# Tuning a nanobody against a DUF982 protein

The starting design is a 121-residue nanobody modelled against a DUF982 domain-containing protein from the Rhizobium/Agrobacterium group. It lies across a mostly helical face of the target, using its framework as well as all three CDR loops.

Target sequence: MPLNDVPWTLPVRIRLQCGLERTFTGAYDALDFLENEWPLRHGKRHERAVKTCRGVLNGIIPSTVAREAFVAACLEAGMPSVLAPWKGKPKTHPARPARLVAH

Starting nanobody: DVQLQESGGGSVQAGGSLTLSCTASGLIFDDNEMGWYRQAPGKERELIATIDNDGEALYKDSVQGRFIITRDNTGDNTKSTVTLQMNRLKPEDTAVYYCNTWFEDSPYYTWGQGTRVTVSS

Predicted complex (target, then binder):
């Protein structure tokens, strides 16, 4: 039972700047995106999302807090959450299950 | 731990306006985000506007320019109030509207009952 990466009850679907959709299921894959794939512009909400996702993985912040912080960071960066199913591609290969199942 | 109470919903014709209010009480920290969400029948709840403690707001494109989120930044750290002014309402804005808040040290909290907005043609 992973202590640190509790899946969000409601995953987050984001429209990327390229127009593709991507689904995030918890703090781990959200943090990877925030740190490694984020557009050039960083704002206050990006900083808060990084902090809260790290806090979730360290077991000190509730997973739901990180979810809302992540959604707000994505909005700040021009990557709004989308209602399923809207438009776009179902997935990208690197974001799928390998990261969600590894701890 | 944090109590949320939404109000101000009702029925209005397209083109009309409504003002929603939300009070969050309980432990309120210095740096929190407050947001408005909505849920139309059969759809997921979506964040449509958010405002930080400095009053900086973000909006989804679907409401940008029509909705205004504001926040009461009084000196009382036990209570926060946020307002959503909704102008030029469309039938597509029909939904139950919820507020929420979050911060780094946030204790667990749940969604309230929301406030229903109905926009008729």
């Amino acid at each position: 039972m992973p202590l640190n990466d509790v899946p969000w009850t409601l995953p987050v679907r984001i429209r990327l700047q390229c127009g593709l959709e991507r689904t995030f299921t918890g703090a781990y894959d959200a943090l990877d995106f925030l740190e490694n794939e984020w557009p050039l512009r960083h704002g206050k909400r990006h900083e808060r999302a990084v902090k809260t996702c790290r806090g979730v993985l360290n077991g000190i912040i509730p997973s739901t807090v990180a979810r809302e912080a992540f959604v707000a960071a994505c909005l700040e960066a021009g990557m709004p959450s989308v209602l399923a199913p809207w438009k776009g591609k179902p997935k990208t290969h690197p974001a799928r299950p390998a990261r969600l199942v590894a701890h | 731990d944090v109590q949320l109470q939404e109000s101000g919903g009702g029925s209005v014709q397209a083109g009309g306006s409504l003002t929603l209010s939300c009070t969050a009480s309980g432990l309120i920290f210095d740096d929190n985000e407050m947001g408005w969400y909505r849920q139309a029948p059969g759809k997921e709840r979506e964040l449509i506007a958010t405002i930080d403690n400095d009053g900086e707001a973000l909006y989804k494109d679907s409401v940008q320019g029509r909705f205004i989120i504001t926040r009461d930044n009084t000196g009382d750290n036990t209570k926060s109030t946020v307002t959503l002014q909704m102008n030029r309402l469309k039938p597509e804005d029909t939904a139950v509207y919820y507020c929420n808040t979050w911060f780094e040290d946030s204790p667990y909290y749940t969604w309230g009952q929301g406030t229903r907005v109905t926009v008729s043609s």

Residues are numbered sequentially along each chain, without an antibody numbering scheme. All structures and binding effects here are computed predictions, not laboratory measurements.

The binder's acidic D31, E33, D52, D54 and E104 form salt bridges with a basic stretch of the target: K44, R45, R48 and K51. Nearby, binder W102 rests on target E68, A69 and A72, binder L47 on target V71 and A72, and binder L58 on target R45, L75 and E76. Each design below mutates the template, meaning the best binder so far.

1. D54W sends predicted binding sharply downward. In CDR2, the aspartate forms a salt bridge with target K44, whereas tryptophan only grazes that lysine. The pose shifts, and binder D52 loses its bridge to target R45. Trading a small charged group for a bulky ring seems to unsettle the neighbouring contacts too.

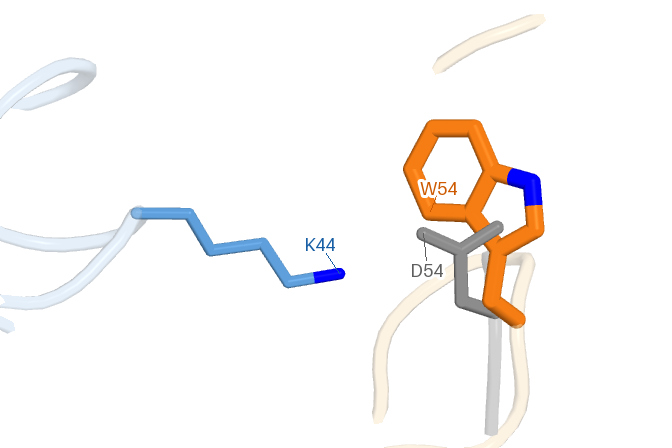
D54W beside target K44, with the old binder laid onto the new pose, the old side chain gray, the new one orange and the target residue blue. These views use one predicted model apiece and draw its polar contacts as dashes; some don't hold up in repeat predictions, and the text doesn't count them.

2. According to the prediction, the L58K variant binds far worse than the template. This CDR2 leucine nestles against target R45, L75 and E76, and with lysine the binder has no reliable placement. Lysine might look like a partner for target E76, but it probably fits less well and brings positive charge close to target R45.

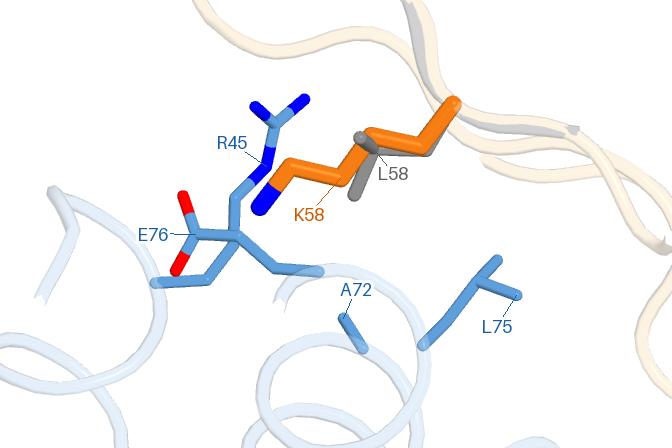
L58K laid onto the template's pose, with target R45, A72, L75 and E76.

3. Against the template, E33R, L58G, F103L and S106L together are predicted to make a much poorer binder. No dependable pose emerges. Arginine reverses a CDR1 charge that paired with target R45 and R48, and glycine removes the leucine's packing surface. The other two mutations alter CDR3 near target V65. The charge reversal and lost packing are plausible causes, but neither is isolated.

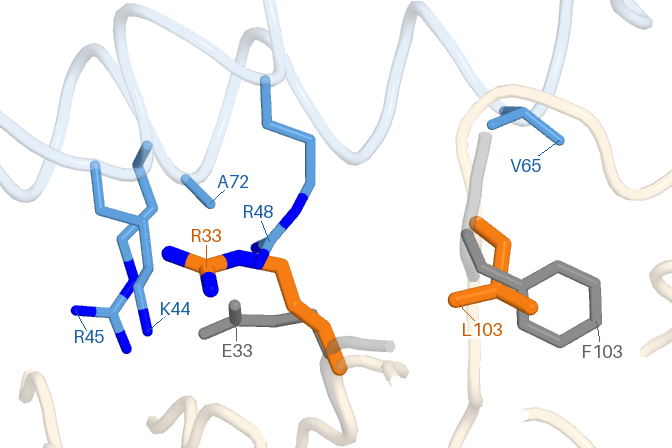
E33R and F103L laid onto the template's pose, with target K44, R45, R48, V65 and A72.

4. The E33S, E56D, W102F and F103L variant is one to drop, with far weaker predicted binding. Its position on the target is uncertain. Serine cannot keep the salt bridges to target R45 and R48, and phenylalanine offers less surface than tryptophan to target E68, A69 and A72. Binder E56, which has a backbone hydrogen bond with target R45, also changes, so the blame cannot be assigned.

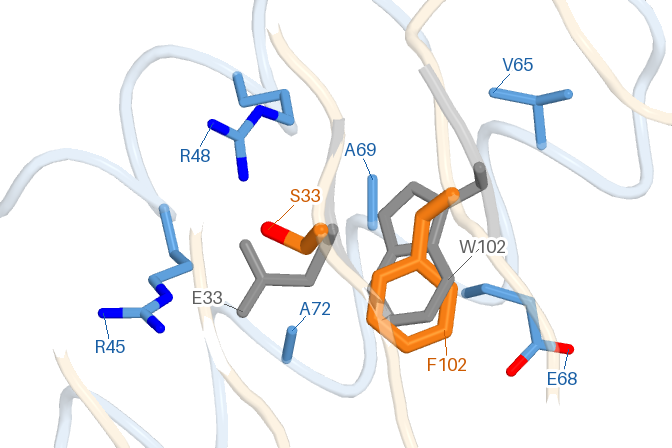
W102F and E33S laid onto the template's pose, with target R45, R48, V65, E68, A69 and A72.

5. With Y109V, predicted binding goes up. Neither tyrosine nor valine at this CDR3 position holds a steady contact with the target, but the neighbouring binder Y108 now settles against target P62. The benefit may be indirect, with the smaller side chain letting the loop sit differently. This design becomes the template.

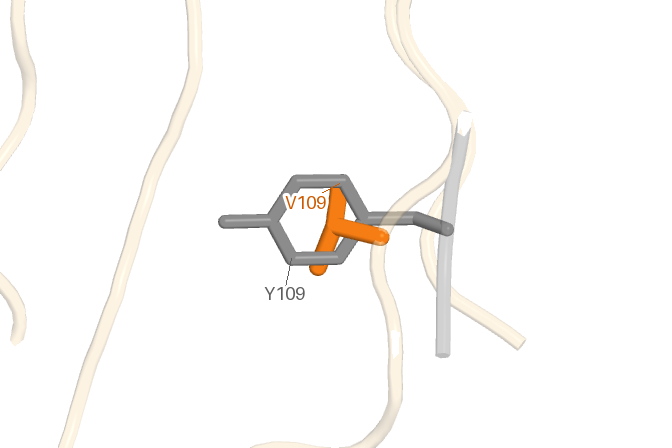
Y109V, with no target residue close enough to be drawn.

6. For D52Y, the direction of predicted binding is steeply downward. The CDR2 aspartate both packs against and forms salt bridges with target K44 and R45. Tyrosine finds packing on target K44 and R48, but contact from a neutral ring apparently cannot replace the charge pairing.

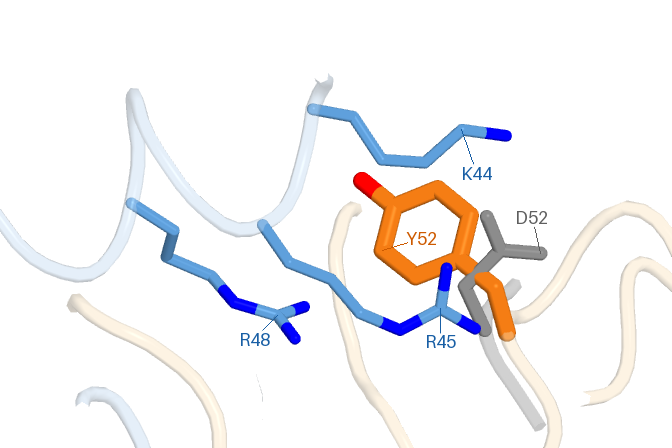
D52Y with target K44, R45 and R48.

7. The E33D variant is predicted to bind far worse than the template. In the current template, the glutamate lies against target R45 and forms a salt bridge with it. Aspartate, one carbon shorter, pairs with target R48 instead. Packing is also lost between binder D52 and target R45, and between binder S106 and target V65. In these surroundings, reach seems to matter as well as charge.

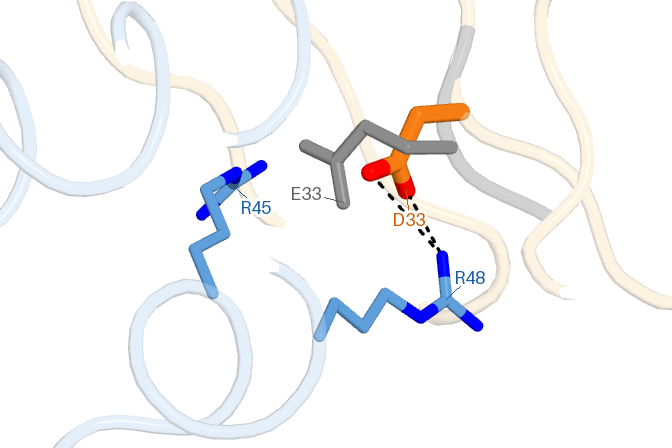
E33D with target R45 and R48.

8. Compared with the template, D54I, Y59Q, S106M and P107G are expected to leave a poorer binder. Isoleucine gives up the salt bridge to target K44, and methionine loses the serine's contact with target V65. Binder positions 59 and 107 still only skim the surface. New contacts appear, including hydrogen bonds from binder N53 to target K44 and binder N100 to target E68. They apparently do not offset the losses, which include the bridge from binder D52 to target R45.

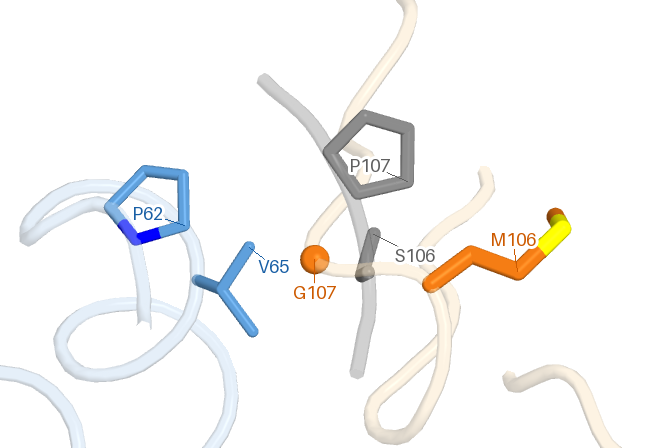
P107G and S106M with target P62 and V65.

9. The D31W variant is set aside, as its modelled binding is weaker. In the template, this CDR1 aspartate bridges to target K44 and R48 and has a backbone hydrogen bond with the latter. Tryptophan makes no lasting contact, so the mutation seems to give up charge pairing for nothing in return.

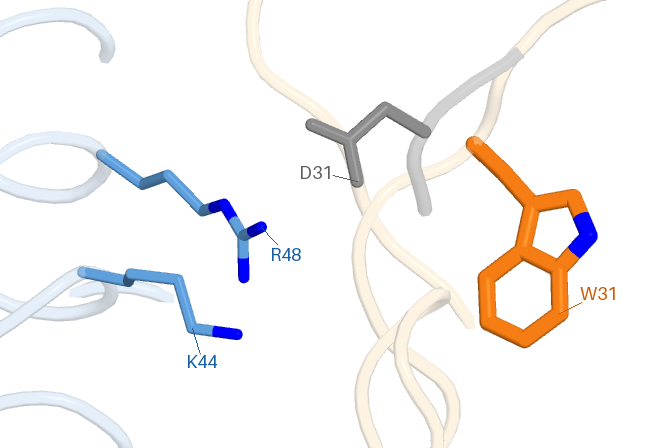
D31W with target K44 and R48.

10. With D31Y, E33N, Y59A and S106M, computed binding falls a long way. The binder cannot be placed with confidence. The first two mutations remove CDR1 acids facing target K44, R45 and R48, while the others change residues beside target L75 and V65. Lost charge is a likely contributor, though the four effects cannot be separated.

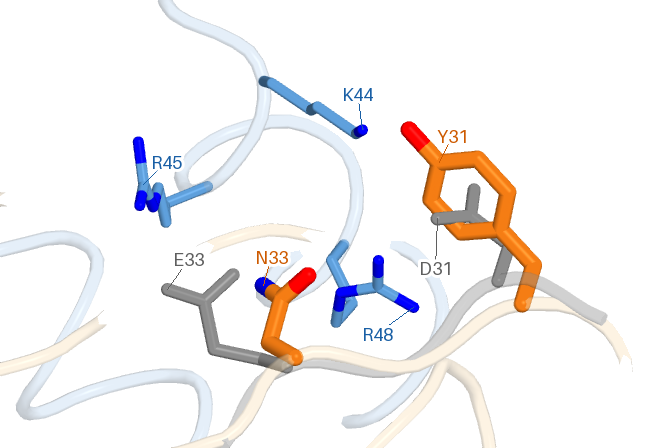
D31Y and E33N laid onto the template's pose, with target K44, R45 and R48.

11. D52N probably moves predicted binding downward. Asparagine still rests on target R45, but the salt bridges to target K44 and R45 disappear, and binder Y108 loses its packing on target T64. Asparagine is nearly the same shape as aspartate, so this points, tentatively, to the value of the charge itself.

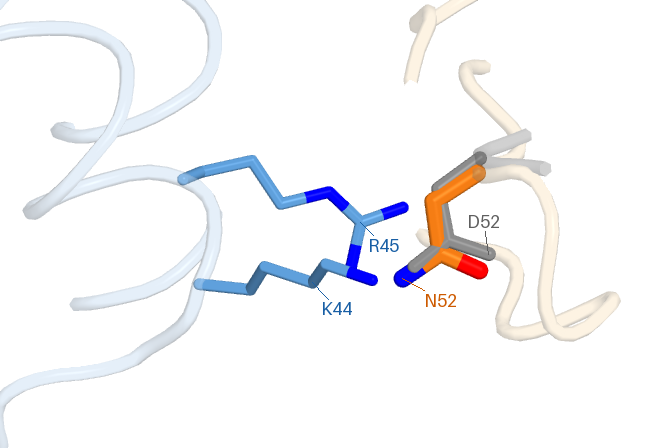
D52N with target K44 and R45.

12. According to the prediction, the E33S, W102F, E104G and S106T variant binds much worse than the template. It yields no trustworthy pose. The mutations remove acids beside target R45 and K51, shrink the ring over target E68, A69 and A72, and add a branch near target V65. Several parts of the interface may be weakening at once.

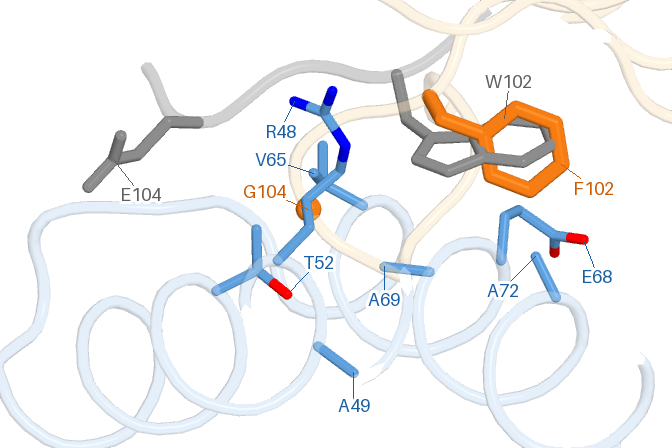
W102F and E104G laid onto the template's pose, with target residues including R48, T52, E68, A69 and A72.

13. Against the template, E33R, D52E, Y59P and P107R are predicted to give a far poorer binder. Where it would sit is unresolved. Arginine at binder position 33 would face target R45, like charge against like, and glutamate lengthens the acid serving target K44 and R45. Binder positions 59 and 107 have little target contact, but adding or removing proline could reshape the backbone. Any of these might contribute.

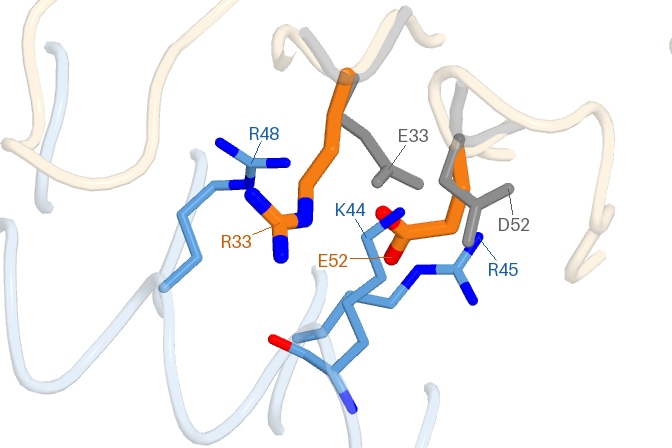
E33R and D52E laid onto the template's pose, with target K44, R45 and R48.

14. The D31Y variant is dropped, with weaker binding predicted. Tyrosine leans on target R48, but lacks the aspartate's salt bridges to target K44 and R48 and its backbone hydrogen bond. Together with D31W, this suggests that an acid suits the position better than an aromatic ring does.

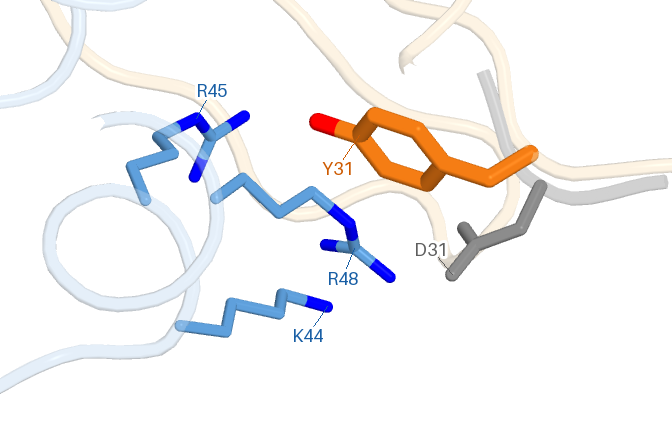
D31Y with target K44, R45 and R48.

15. With E104G, expected binding goes down sharply. The template's CDR3 glutamate lies along target K51, whereas glycine only brushes target K51 and I61. Further along the loop, binder S106 and Y108 lose their packing on target V65 and T64, respectively. Removing the acidic side chain may cost the loop an anchor, and glycine's flexibility could loosen it further.

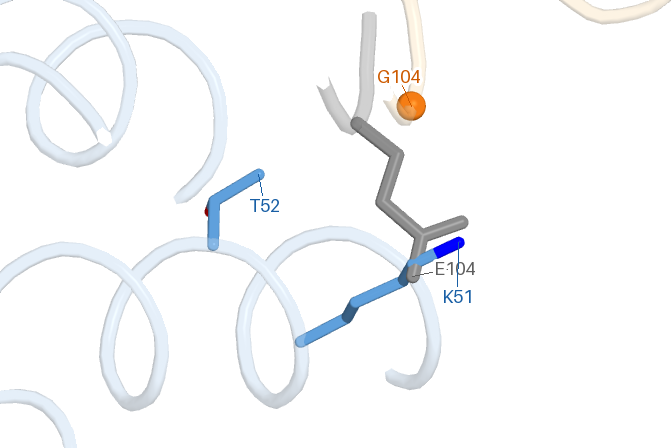
E104G with target K51 and T52.

16. For W102N, predicted binding heads steeply downward. The CDR3 tryptophan covers target E68, A69 and A72, and with asparagine no convincing pose remains. Alanines leave room on a helix for a broad ring to lie close, a space that a small polar side chain probably cannot fill.

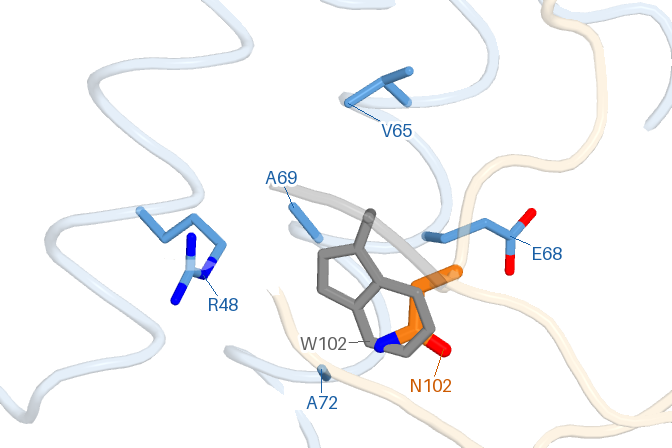
W102N laid onto the template's pose, with target R48, V65, E68, A69 and A72.

17. Against the template, E33D, N53S, E104D and Y108K are predicted to make a better binder. Binder D33 trades target R45 for packing and a salt bridge with target R48. Binder D104 bridges to target R48 and K51, where glutamate only rested on the lysine, and binder W102 also gains contact with target R48. Binder S53, like the asparagine before it, just grazes target K44. Binder K108 gives up the tyrosine's packing on target P62 and T64, and binder D52 no longer packs against target R45. E33D alone fared badly, so its effect appears to depend on its companions, perhaps because contacts now converge on target R48. No single mutation can take the credit, and all four pass into the new template.

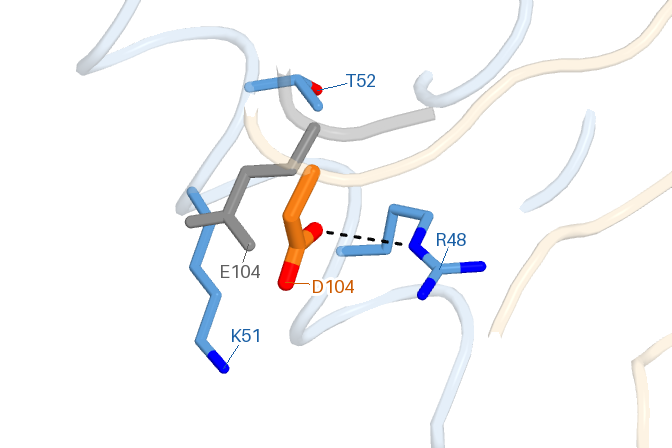
E104D with target R48, K51 and T52.

18. The D104L variant is one to discard, with far weaker modelled binding. Leucine loses the salt bridges to target R48 and K51 and only skims that area. Binder D31 loses its backbone hydrogen bond with target R48, and binder D33 its packing there. Binder V109 gains contact with target T64, V65 and E68, but this apparently cannot make up for the missing acid.

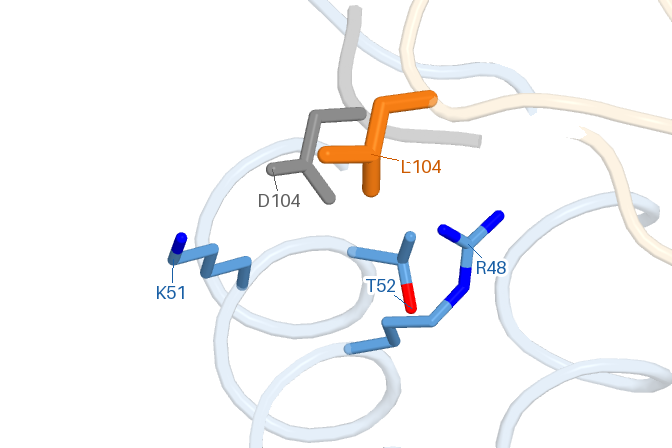
D104L with target R48, K51 and T52.

19. With L58D, predicted binding drops steeply. The leucine had packed against target R45, L75 and E76, and the variant has no reliable pose. Since lysine also fared badly here, the position seems to need nonpolar bulk more than a charge of either sign.

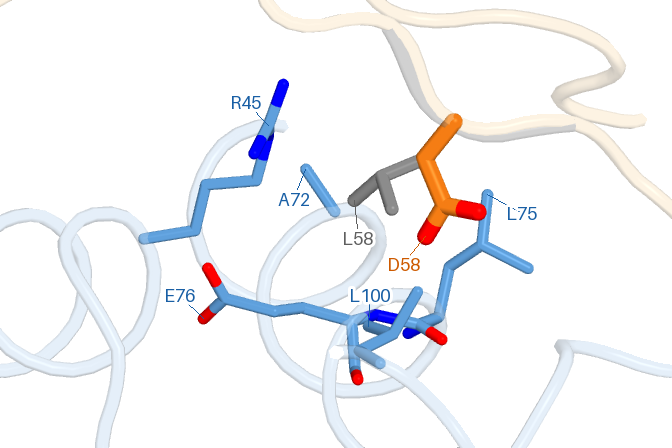
L58D laid onto the template's pose, with target residues including R45, A72, L75 and E76.

The best overall is design 17, which carries E33D, N53S, E104D and Y108K along with the earlier Y109V. It is predicted to bind far better than the starting design, and its interface is modelled with confidence.

Final nanobody: DVQLQESGGGSVQAGGSLTLSCTASGLIFDDNDMGWYRQAPGKERELIATIDSDGEALYKDSVQGRFIITRDNTGDNTKSTVTLQMNRLKPEDTAVYYCNTWFDDSPKVTWGQGTRVTVSS

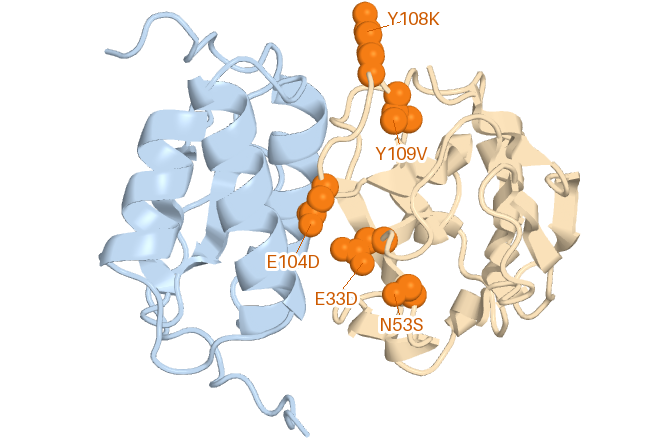
The whole final complex, with the target pale blue, the binder pale orange and the side chains that differ from the start as orange spheres.

The predictions favor a binder that meets the target's basic stretch with acids: binder D52 and D54 at target K44, binder D31 and D33 at target R48, and binder D104 at target R48 and K51. Acid length is best judged in combination, since aspartate at binder position 33 is favored only alongside other mutations.

Beside these charges, the predictions favor a broad aromatic at binder position 102 and a nonpolar side chain such as leucine at 58. The framework completes the modelled interface, with binder Y37 and W111 on target E68, binder L47 on target V71 and A72, and binder E44 paired with target R13, though no design tests those positions.

The changes to avoid are neutralizing or reversing the interface acids, trading them for bulky rings, shrinking binder W102 to a small polar residue, and putting either charge in place of binder L58.